# Fitting a helical minibinder to cytidylate kinase

How do you grip a protein surface where oily side chains sit among charges and exposed backbone? Covering the oily parts is favorable, but every polar group that loses its water needs a new partner. That is the problem at this site on cytidylate kinase from a Candidatus Aenigmatarchaeota archaeon.

Target sequence: MGRIVIAVSGPPGAGTSSIAKEVAKKLKLKYFSPGKIQKSYANTKKESLAALKVWQTALGKSERFHRDILDKKQVEVAEKGNVIVCGKLSIKMLENLADYKIWVDTSLKVRAERVAKRDGIPLKEAAELLSERENIERKEWKRIYGFDYLEQKKLADLVVDNSKLTLEQAVNKILQFLKNKSSS

Starting minibinder, 72 residues: MTAEELVAEQERRLLERSGRVLTDLEREIIVEFVEEQMEKYRRQGLSEEQVVSAAREFAQLNFAALEFFTSQ

Modelled complex:
Amino acid sequence: MGRIVIAVSGPPGAGTSSIAKEVAKKLKLKYFSPGKIQKSYANTKKESLAALKVWQTALGKSERFHRDILDKKQVEVAEKGNVIVCGKLSIKMLENLADYKIWVDTSLKVRAERVAKRDGIPLKEAAELLSERENIERKEWKRIYGFDYLEQKKLADLVVDNSKLTLEQAVNKILQFLKNKSSS
Amino acid sequence: MTAEELVAEQERRLLERSGRVLTDLEREIIVEFVEEQMEKYRRQGLSEEQVVSAAREFAQLNFAALEFFTSQ
């Protein structure tokens, strides 16, 4: 049957995309991540400032843009199968298409520590940038879709607490879960 | 200068910097926003030159947003 669809989501800075990419490699699945705003930060300060501006534009406010362009793209990819879709809203947007929904959970403190080390910025600044972007995005997604993106954890088939795991440990936990389900 | 021409101007810049062109739906949505904004500027009493200048800035901001939201 090789048409598996896996949705992976988690808060910013959780290492979600690294985990999802490695799972995709080991299972020989395609990897898709919807747009930049749904990805981990490449430069935390620049991305946070850009997010403030882009949500104020006509496109940022447009329900039609979000529903008909952004959400449809990841749905189209999922409908082709054999893919991991990794984005902040992917569990919810694919809740009826994904065979498995995986939430990567990591505390704000640990996420801030990882960002601070990666970007060479003070821990307090990293925490503030993560919180600010998360607050903006939660507010806008609640306005557009009517749900709080953190509630996706309740939709997940597996929650992986990545706070104290290596990349390999987190990946193996997901692979074991998937192996057990495919045997059923 | 029309909304379509302003959007085409920005699309050429998008193509140059990233190799990306708009889908038909993306273009339709952005052209509609630029047209509406140009009409608002005209109702505010701006000259045609002022309308085009302001609409170009408006289009630039929305293309930046498009890139941010849709970049892979």

All structures and binding outcomes here come from computer prediction rather than measurement. Each candidate makes one or two swaps in the best design so far, initially the starting binder.

## F69Y

Problem: Binder Phe69, in the loop after helix 3, nestles among target Val54, Trp55, Gly60, Phe65, His66 and Leu70. What does tyrosine do here?

Solution: Computed binding goes down sharply, and no reliable pose emerges. The added hydroxyl is probably costly to bury in these largely oily surroundings.

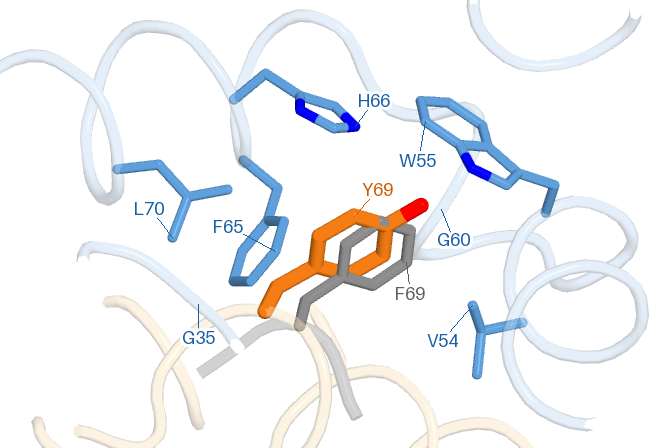
F69Y, with the old side chain gray, the new one orange, and target residues including Val54, Phe65 and Leu70 blue. Throughout, dashed lines are the polar contacts of just the one model drawn; the discussion ignores those that don't recur across predictions.

## F68Y and Q72F

Problem: Binder Phe68, on helix 3, rests on target Ile37, Ala51 and Val54, while the binder's terminal Gln72 grazes target Phe32, Ser33 and Lys73. How do tyrosine and phenylalanine compare?

Solution: Predicted binding is weaker. Tyr68 keeps the packing and adds hydrogen bonds to target Arg133, Glu137 and the Lys36 backbone; Phe72 only brushes that lysine. These contacts don't explain the decline.

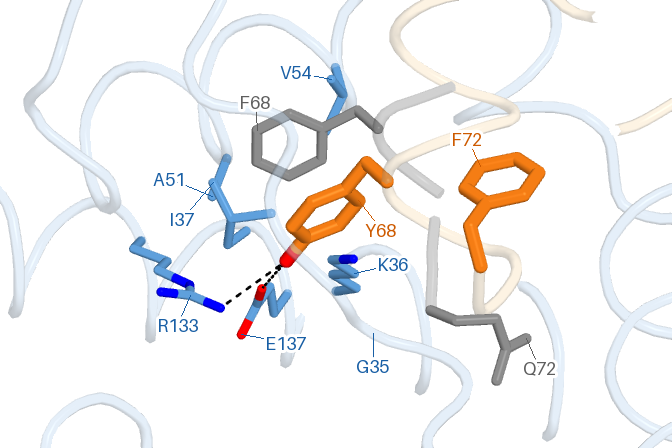
F68Y and Q72F with target Lys36, Ile37, Val54, Arg133 and Glu137.

## A65I and F68W

Problem: On binder helix 3, Ala65 touches target Val54 and Thr57, and Phe68 shares that valine. What if both grow, to isoleucine and tryptophan?

Solution: This candidate is expected to be a much weaker binder, with no dependable pose. Either larger side chain could crowd the interface.

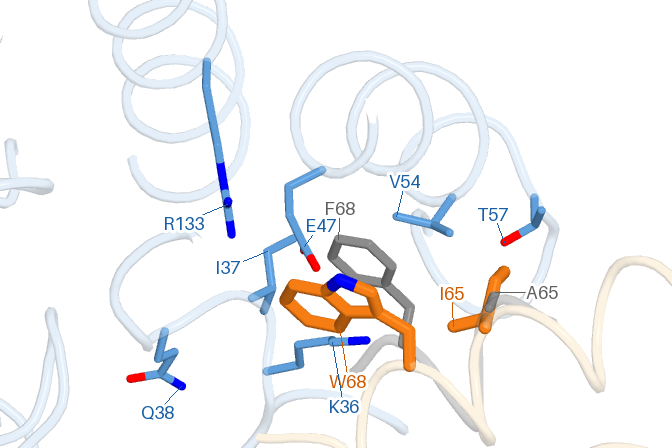
A65I and F68W overlaid on the earlier pose, near target Ile37, Val54 and Thr57.

## E28I

Problem: Binder Glu28, on helix 2, forms a salt bridge with target Arg64. What happens with isoleucine instead?

Solution: The swap is predicted to diminish binding greatly, leaving the binder's placement uncertain. Isoleucine cannot pair with arginine's positive charge, which is the likely cost.

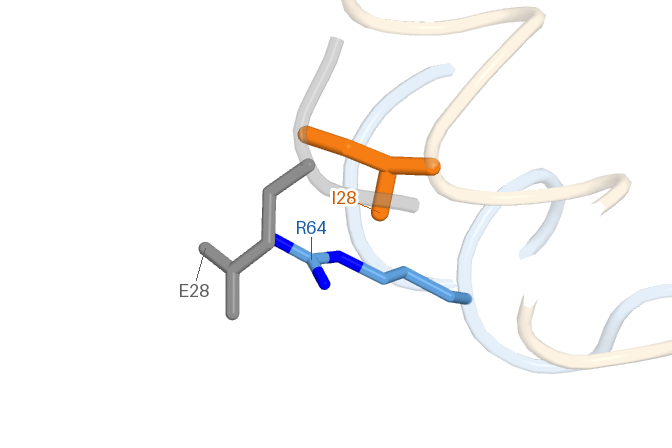
E28I beside target Arg64.

## F33L and F68A

Problem: Binder Phe33, on helix 2, covers target Ala58, Leu59 and Ser62; binder Phe68 covers target Ile37, Ala51 and Val54. What if they shrink to leucine and alanine?

Solution: Computed binding goes up, and both swaps carry forward. Leu33 still meets target Ala58 and Leu59. Ala68 touches target Tyr41, and backbone hydrogen bonds now join it to target Gln38, and binder Thr70 to target Lys36. Less bulk may let the backbones approach, though neither swap is tested alone.

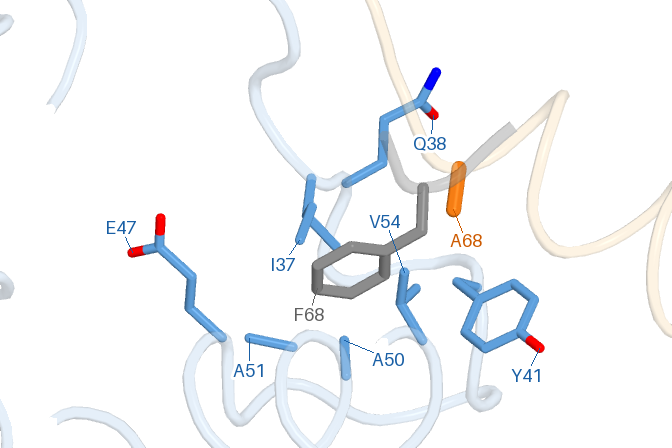
F68A with target Ile37, Gln38, Tyr41 and Val54.

## F69K

Problem: Binder Phe69 now lies against target Gly35, Ile37, Val54, Phe65 and Leu70. How does lysine fare there?

Solution: Predicted binding is far weaker. The binder shifts, and Lys69 lands on target Ser40 and Tyr41, hydrogen bonding to the latter. As with tyrosine, the oily pocket seems to reject a polar tip.

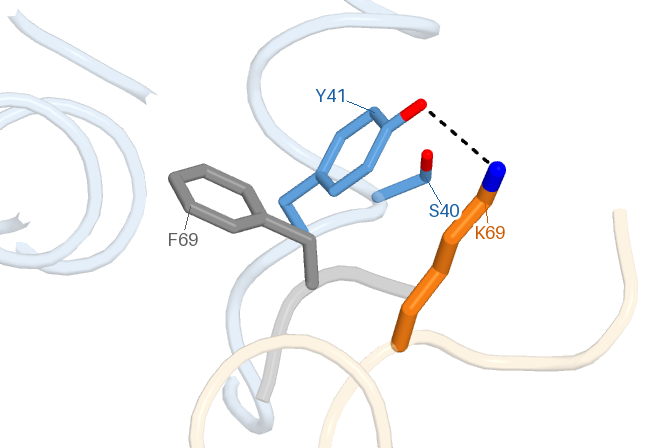
F69K near target Ser40 and Tyr41, with the old binder overlaid on the new pose.

## N62T and L66F

Problem: On binder helix 3, Asn62 hydrogen bonds to the backbone of target Ala58 and Leu59, and Leu66 contacts target Leu59 and Phe65. What do threonine and phenylalanine change?

Solution: Computed binding holds about level, and the pair is not kept. Thr62 loses those hydrogen bonds, while Phe66 retains leucine's partners. New contacts elsewhere, including binder Ser71 bonding to target Gln38, may offset the losses.

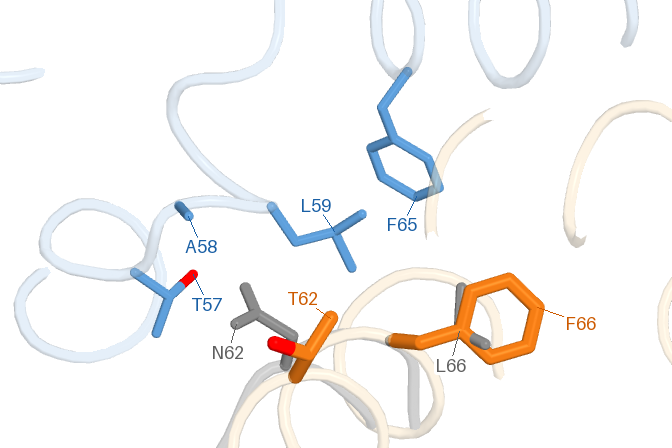
N62T and L66F with target Ala58, Leu59 and Phe65.

## I30L

Problem: Binder Ile30, on helix 2, only skims target Leu59. What does its isomer leucine do?

Solution: The swap is predicted to boost binding and joins the best design so far. Leu30 makes the same faint contact, so the contacts offer no explanation. Leucine's greater preference for helices may contribute.

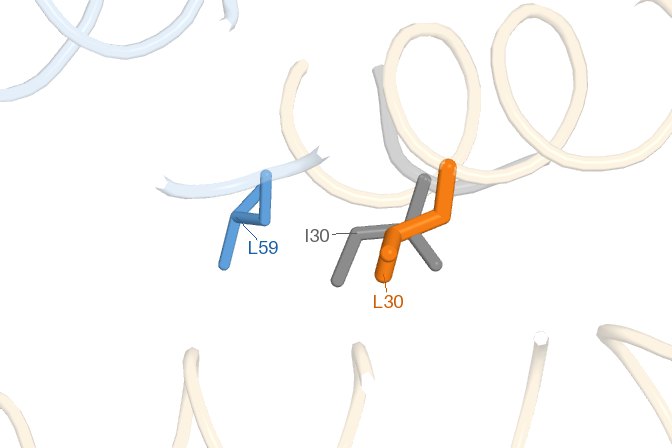
I30L beside target Leu59.

## F58W

Problem: Binder Phe58, on helix 3, leans on target Ala58. How does tryptophan's larger ring compare?

Solution: Computed binding goes down steeply. Trp58 still reaches that alanine, but the pose shifts, and binder Leu33 and Asn62 lose hold of target Leu59. The extra bulk probably levers them out of place.

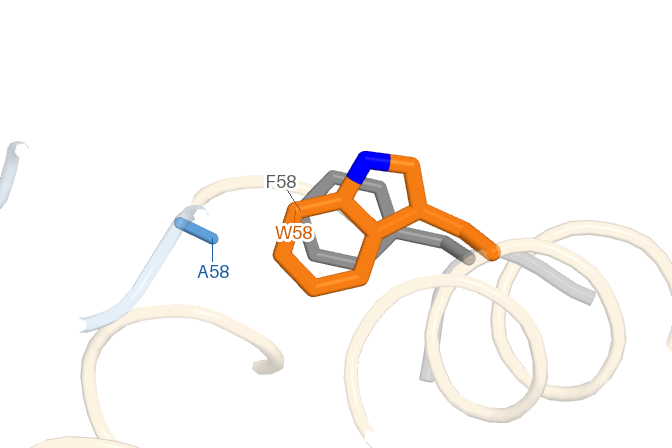
F58W at target Ala58, with the old binder overlaid on the new pose.

## L66E

Problem: Binder Leu66 sits against target Leu59 and Phe65. What follows from placing glutamate there?

Solution: A much weaker binder is expected, with no clear docking arrangement. This patch accommodates leucine or phenylalanine, so burying a charge is the probable penalty.

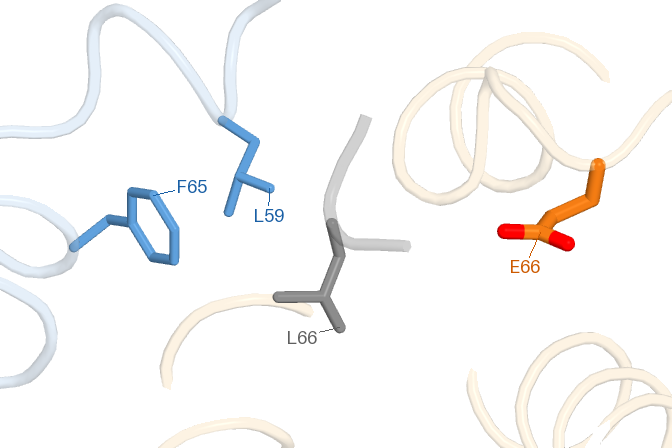
L66E overlaid on the earlier pose, beside target Leu59 and Phe65.

## L30K

Problem: Binder Leu30 has just a glancing contact with target Leu59. What if it becomes lysine?

Solution: Predicted binding is much weaker. The binder adopts a different pose, with Lys30 touching target Tyr41 and hydrogen bonding to the backbone of target Ser40. Even a lightly engaged position may need to stay nonpolar to support the original arrangement.

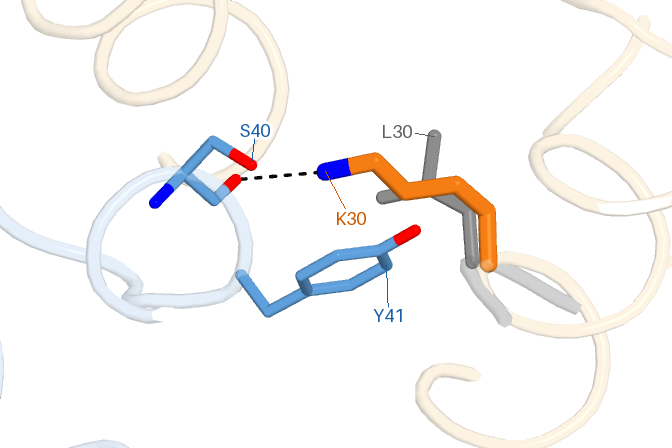
L30K near target Ser40 and Tyr41, with the old binder overlaid on the new pose.

## E32D and L33K

Problem: On binder helix 2, Glu32 forms a salt bridge with target Arg64, and Leu33 meets target Ala58, Leu59 and Ser62. How do aspartate and lysine fare?

Solution: Together they are predicted to diminish binding severely, and no trustworthy pose results. The shorter acid may miss the arginine, the lysine may bring charge to an oily contact, or both.

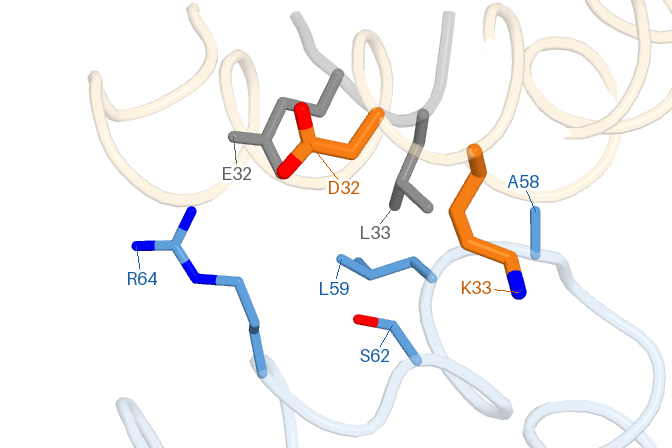
E32D and L33K with target Ala58, Leu59, Ser62 and Arg64.

## E26R and L61Y

Problem: Binder Glu26, on helix 2, lies against target Ile69, and binder Leu61, on helix 3, against target Thr57. What do arginine and tyrosine bring?

Solution: Computed binding goes down a long way, and the pose is unresolved. Charge reversal or the bulkier ring could be responsible.

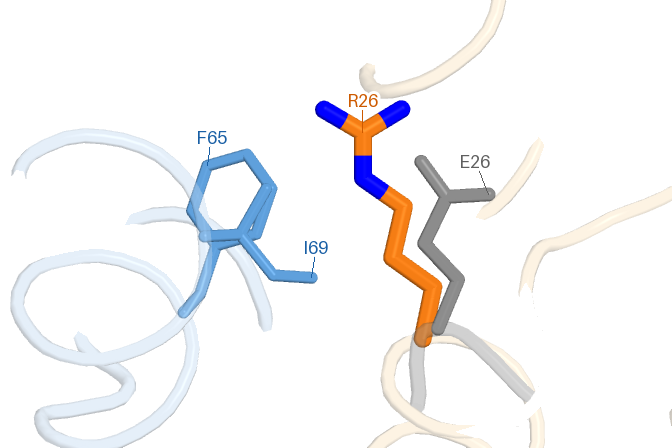
E26R overlaid on the earlier pose, near target Phe65 and Ile69.

## A59V and N62M

Problem: Binder Ala59, on helix 3, has no consistent target contact, whereas binder Asn62 bonds to the target backbone. What happens with valine and methionine?

Solution: This candidate is expected to be a far weaker binder and cannot be placed reliably. Methionine cannot reproduce asparagine's hydrogen bonds, but the threonine candidate loses them without an overall penalty, so added bulk at either position may matter.

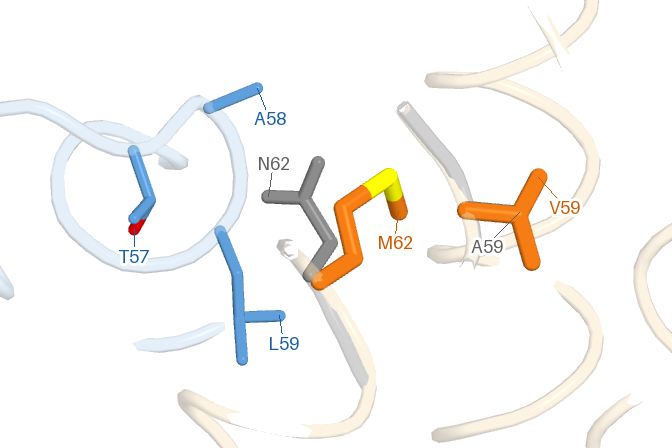
A59V and N62M overlaid on the earlier pose, near target Thr57, Ala58 and Leu59.

## E57Q and A68F

Problem: Binder Glu57, on helix 3, makes no lasting target contact; binder Ala68 engages target Gln38 and Tyr41. What if they become glutamine and phenylalanine?

Solution: Predicted binding is weaker. Gln57 stays unengaged, and Phe68 contacts target Lys36, Ala50, Ala51 and Val54. Backbone hydrogen bonds to target Gln38 and Lys36 disappear, perhaps because the ring holds the chains apart.

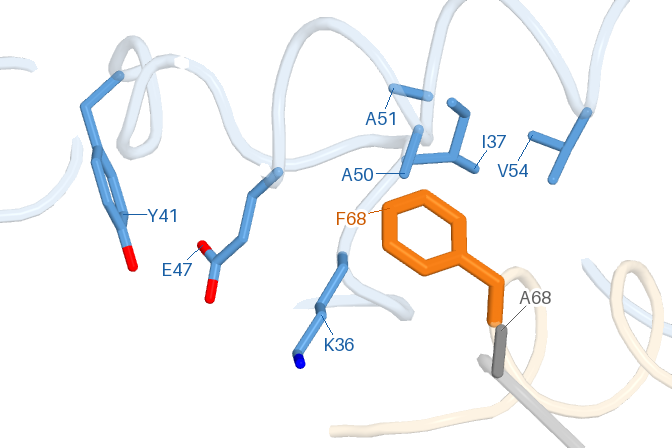
A68F with target Lys36, Ala50, Ala51 and Val54.

## K40E and A68F

Problem: Binder Lys40, on helix 2, lacks a steady target partner. What if it becomes glutamate while binder Ala68, beside target Gln38 and Tyr41, becomes phenylalanine?

Solution: Computed binding again goes down. Glu40 finds no partner, while Phe68 makes the previous candidate's contacts plus target Ile37, and the same backbone bonds vanish. The repetition points to the ring, although neither candidate isolates it.

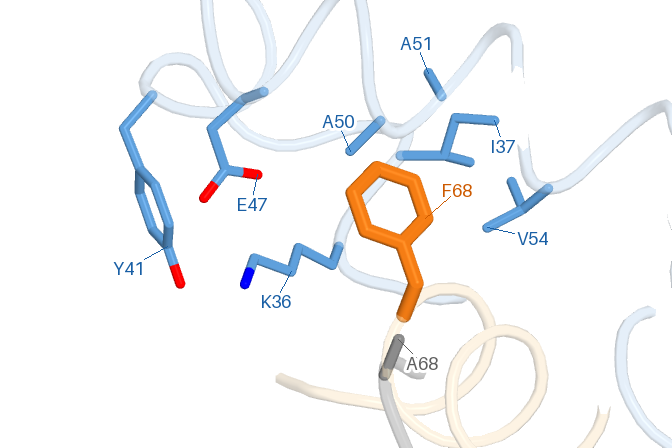
A68F among target Lys36, Ile37, Ala50, Ala51 and Val54.

## L25N

Problem: Binder Leu25, on helix 2, presses against target Asp68 and Ile69. How does asparagine compare?

Solution: The swap is predicted to diminish binding. Asn25 merely grazes those residues and target Lys72, suggesting that a small polar amide cannot replace leucine's nonpolar packing.

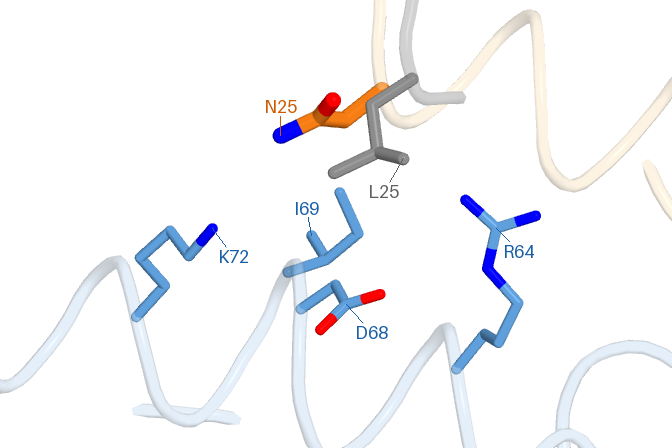
L25N with target Arg64, Asp68, Ile69 and Lys72.

## What this target wants from a binder

The best design overall carries I30L, F33L and F68A. Its predicted binding is much stronger than the starting binder's, with a confidently modelled interface.

Final sequence: MTAEELVAEQERRLLERSGRVLTDLEREILVELVEEQMEKYRRQGLSEEQVVSAAREFAQLNFAALEAFTSQ

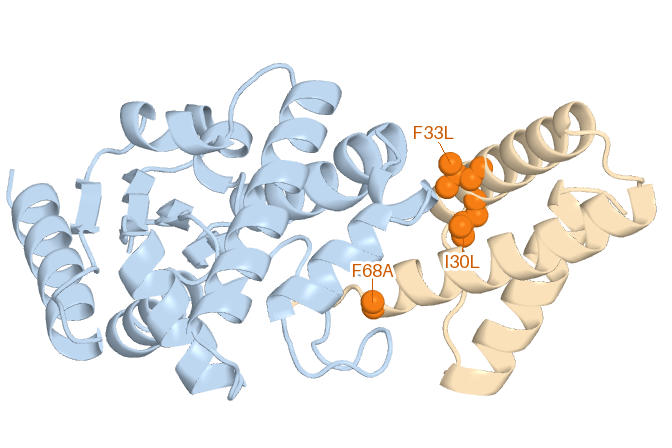
The final complex, with the target pale blue, the binder pale orange, and the I30L, F33L and F68A side chains as orange spheres.

The predictions favor an oily center: binder Phe69 against target Val54, Phe65 and Leu70, with binder Leu33 and Leu66 around target Leu59. They also favor leucine at binder position 25, covering target Ile69, and at the lightly engaged position 30.

Around that center, they favor matched polar groups. Binder Glu28 and Glu32 pair with target Arg64, with the clearer evidence for Glu28. Binder Asn62 bonds to the target backbone, though threonine is tolerated alongside L66F. A small residue at binder position 68 appears to permit backbone bonds with target Lys36 and Gln38.

The predictions argue against polar or charged groups at the oily positions, even one hydroxyl on binder Phe69, and against tryptophan at binder position 58. Aromatic rings at binder position 68 also look unfavorable, although that evidence comes entirely from paired swaps.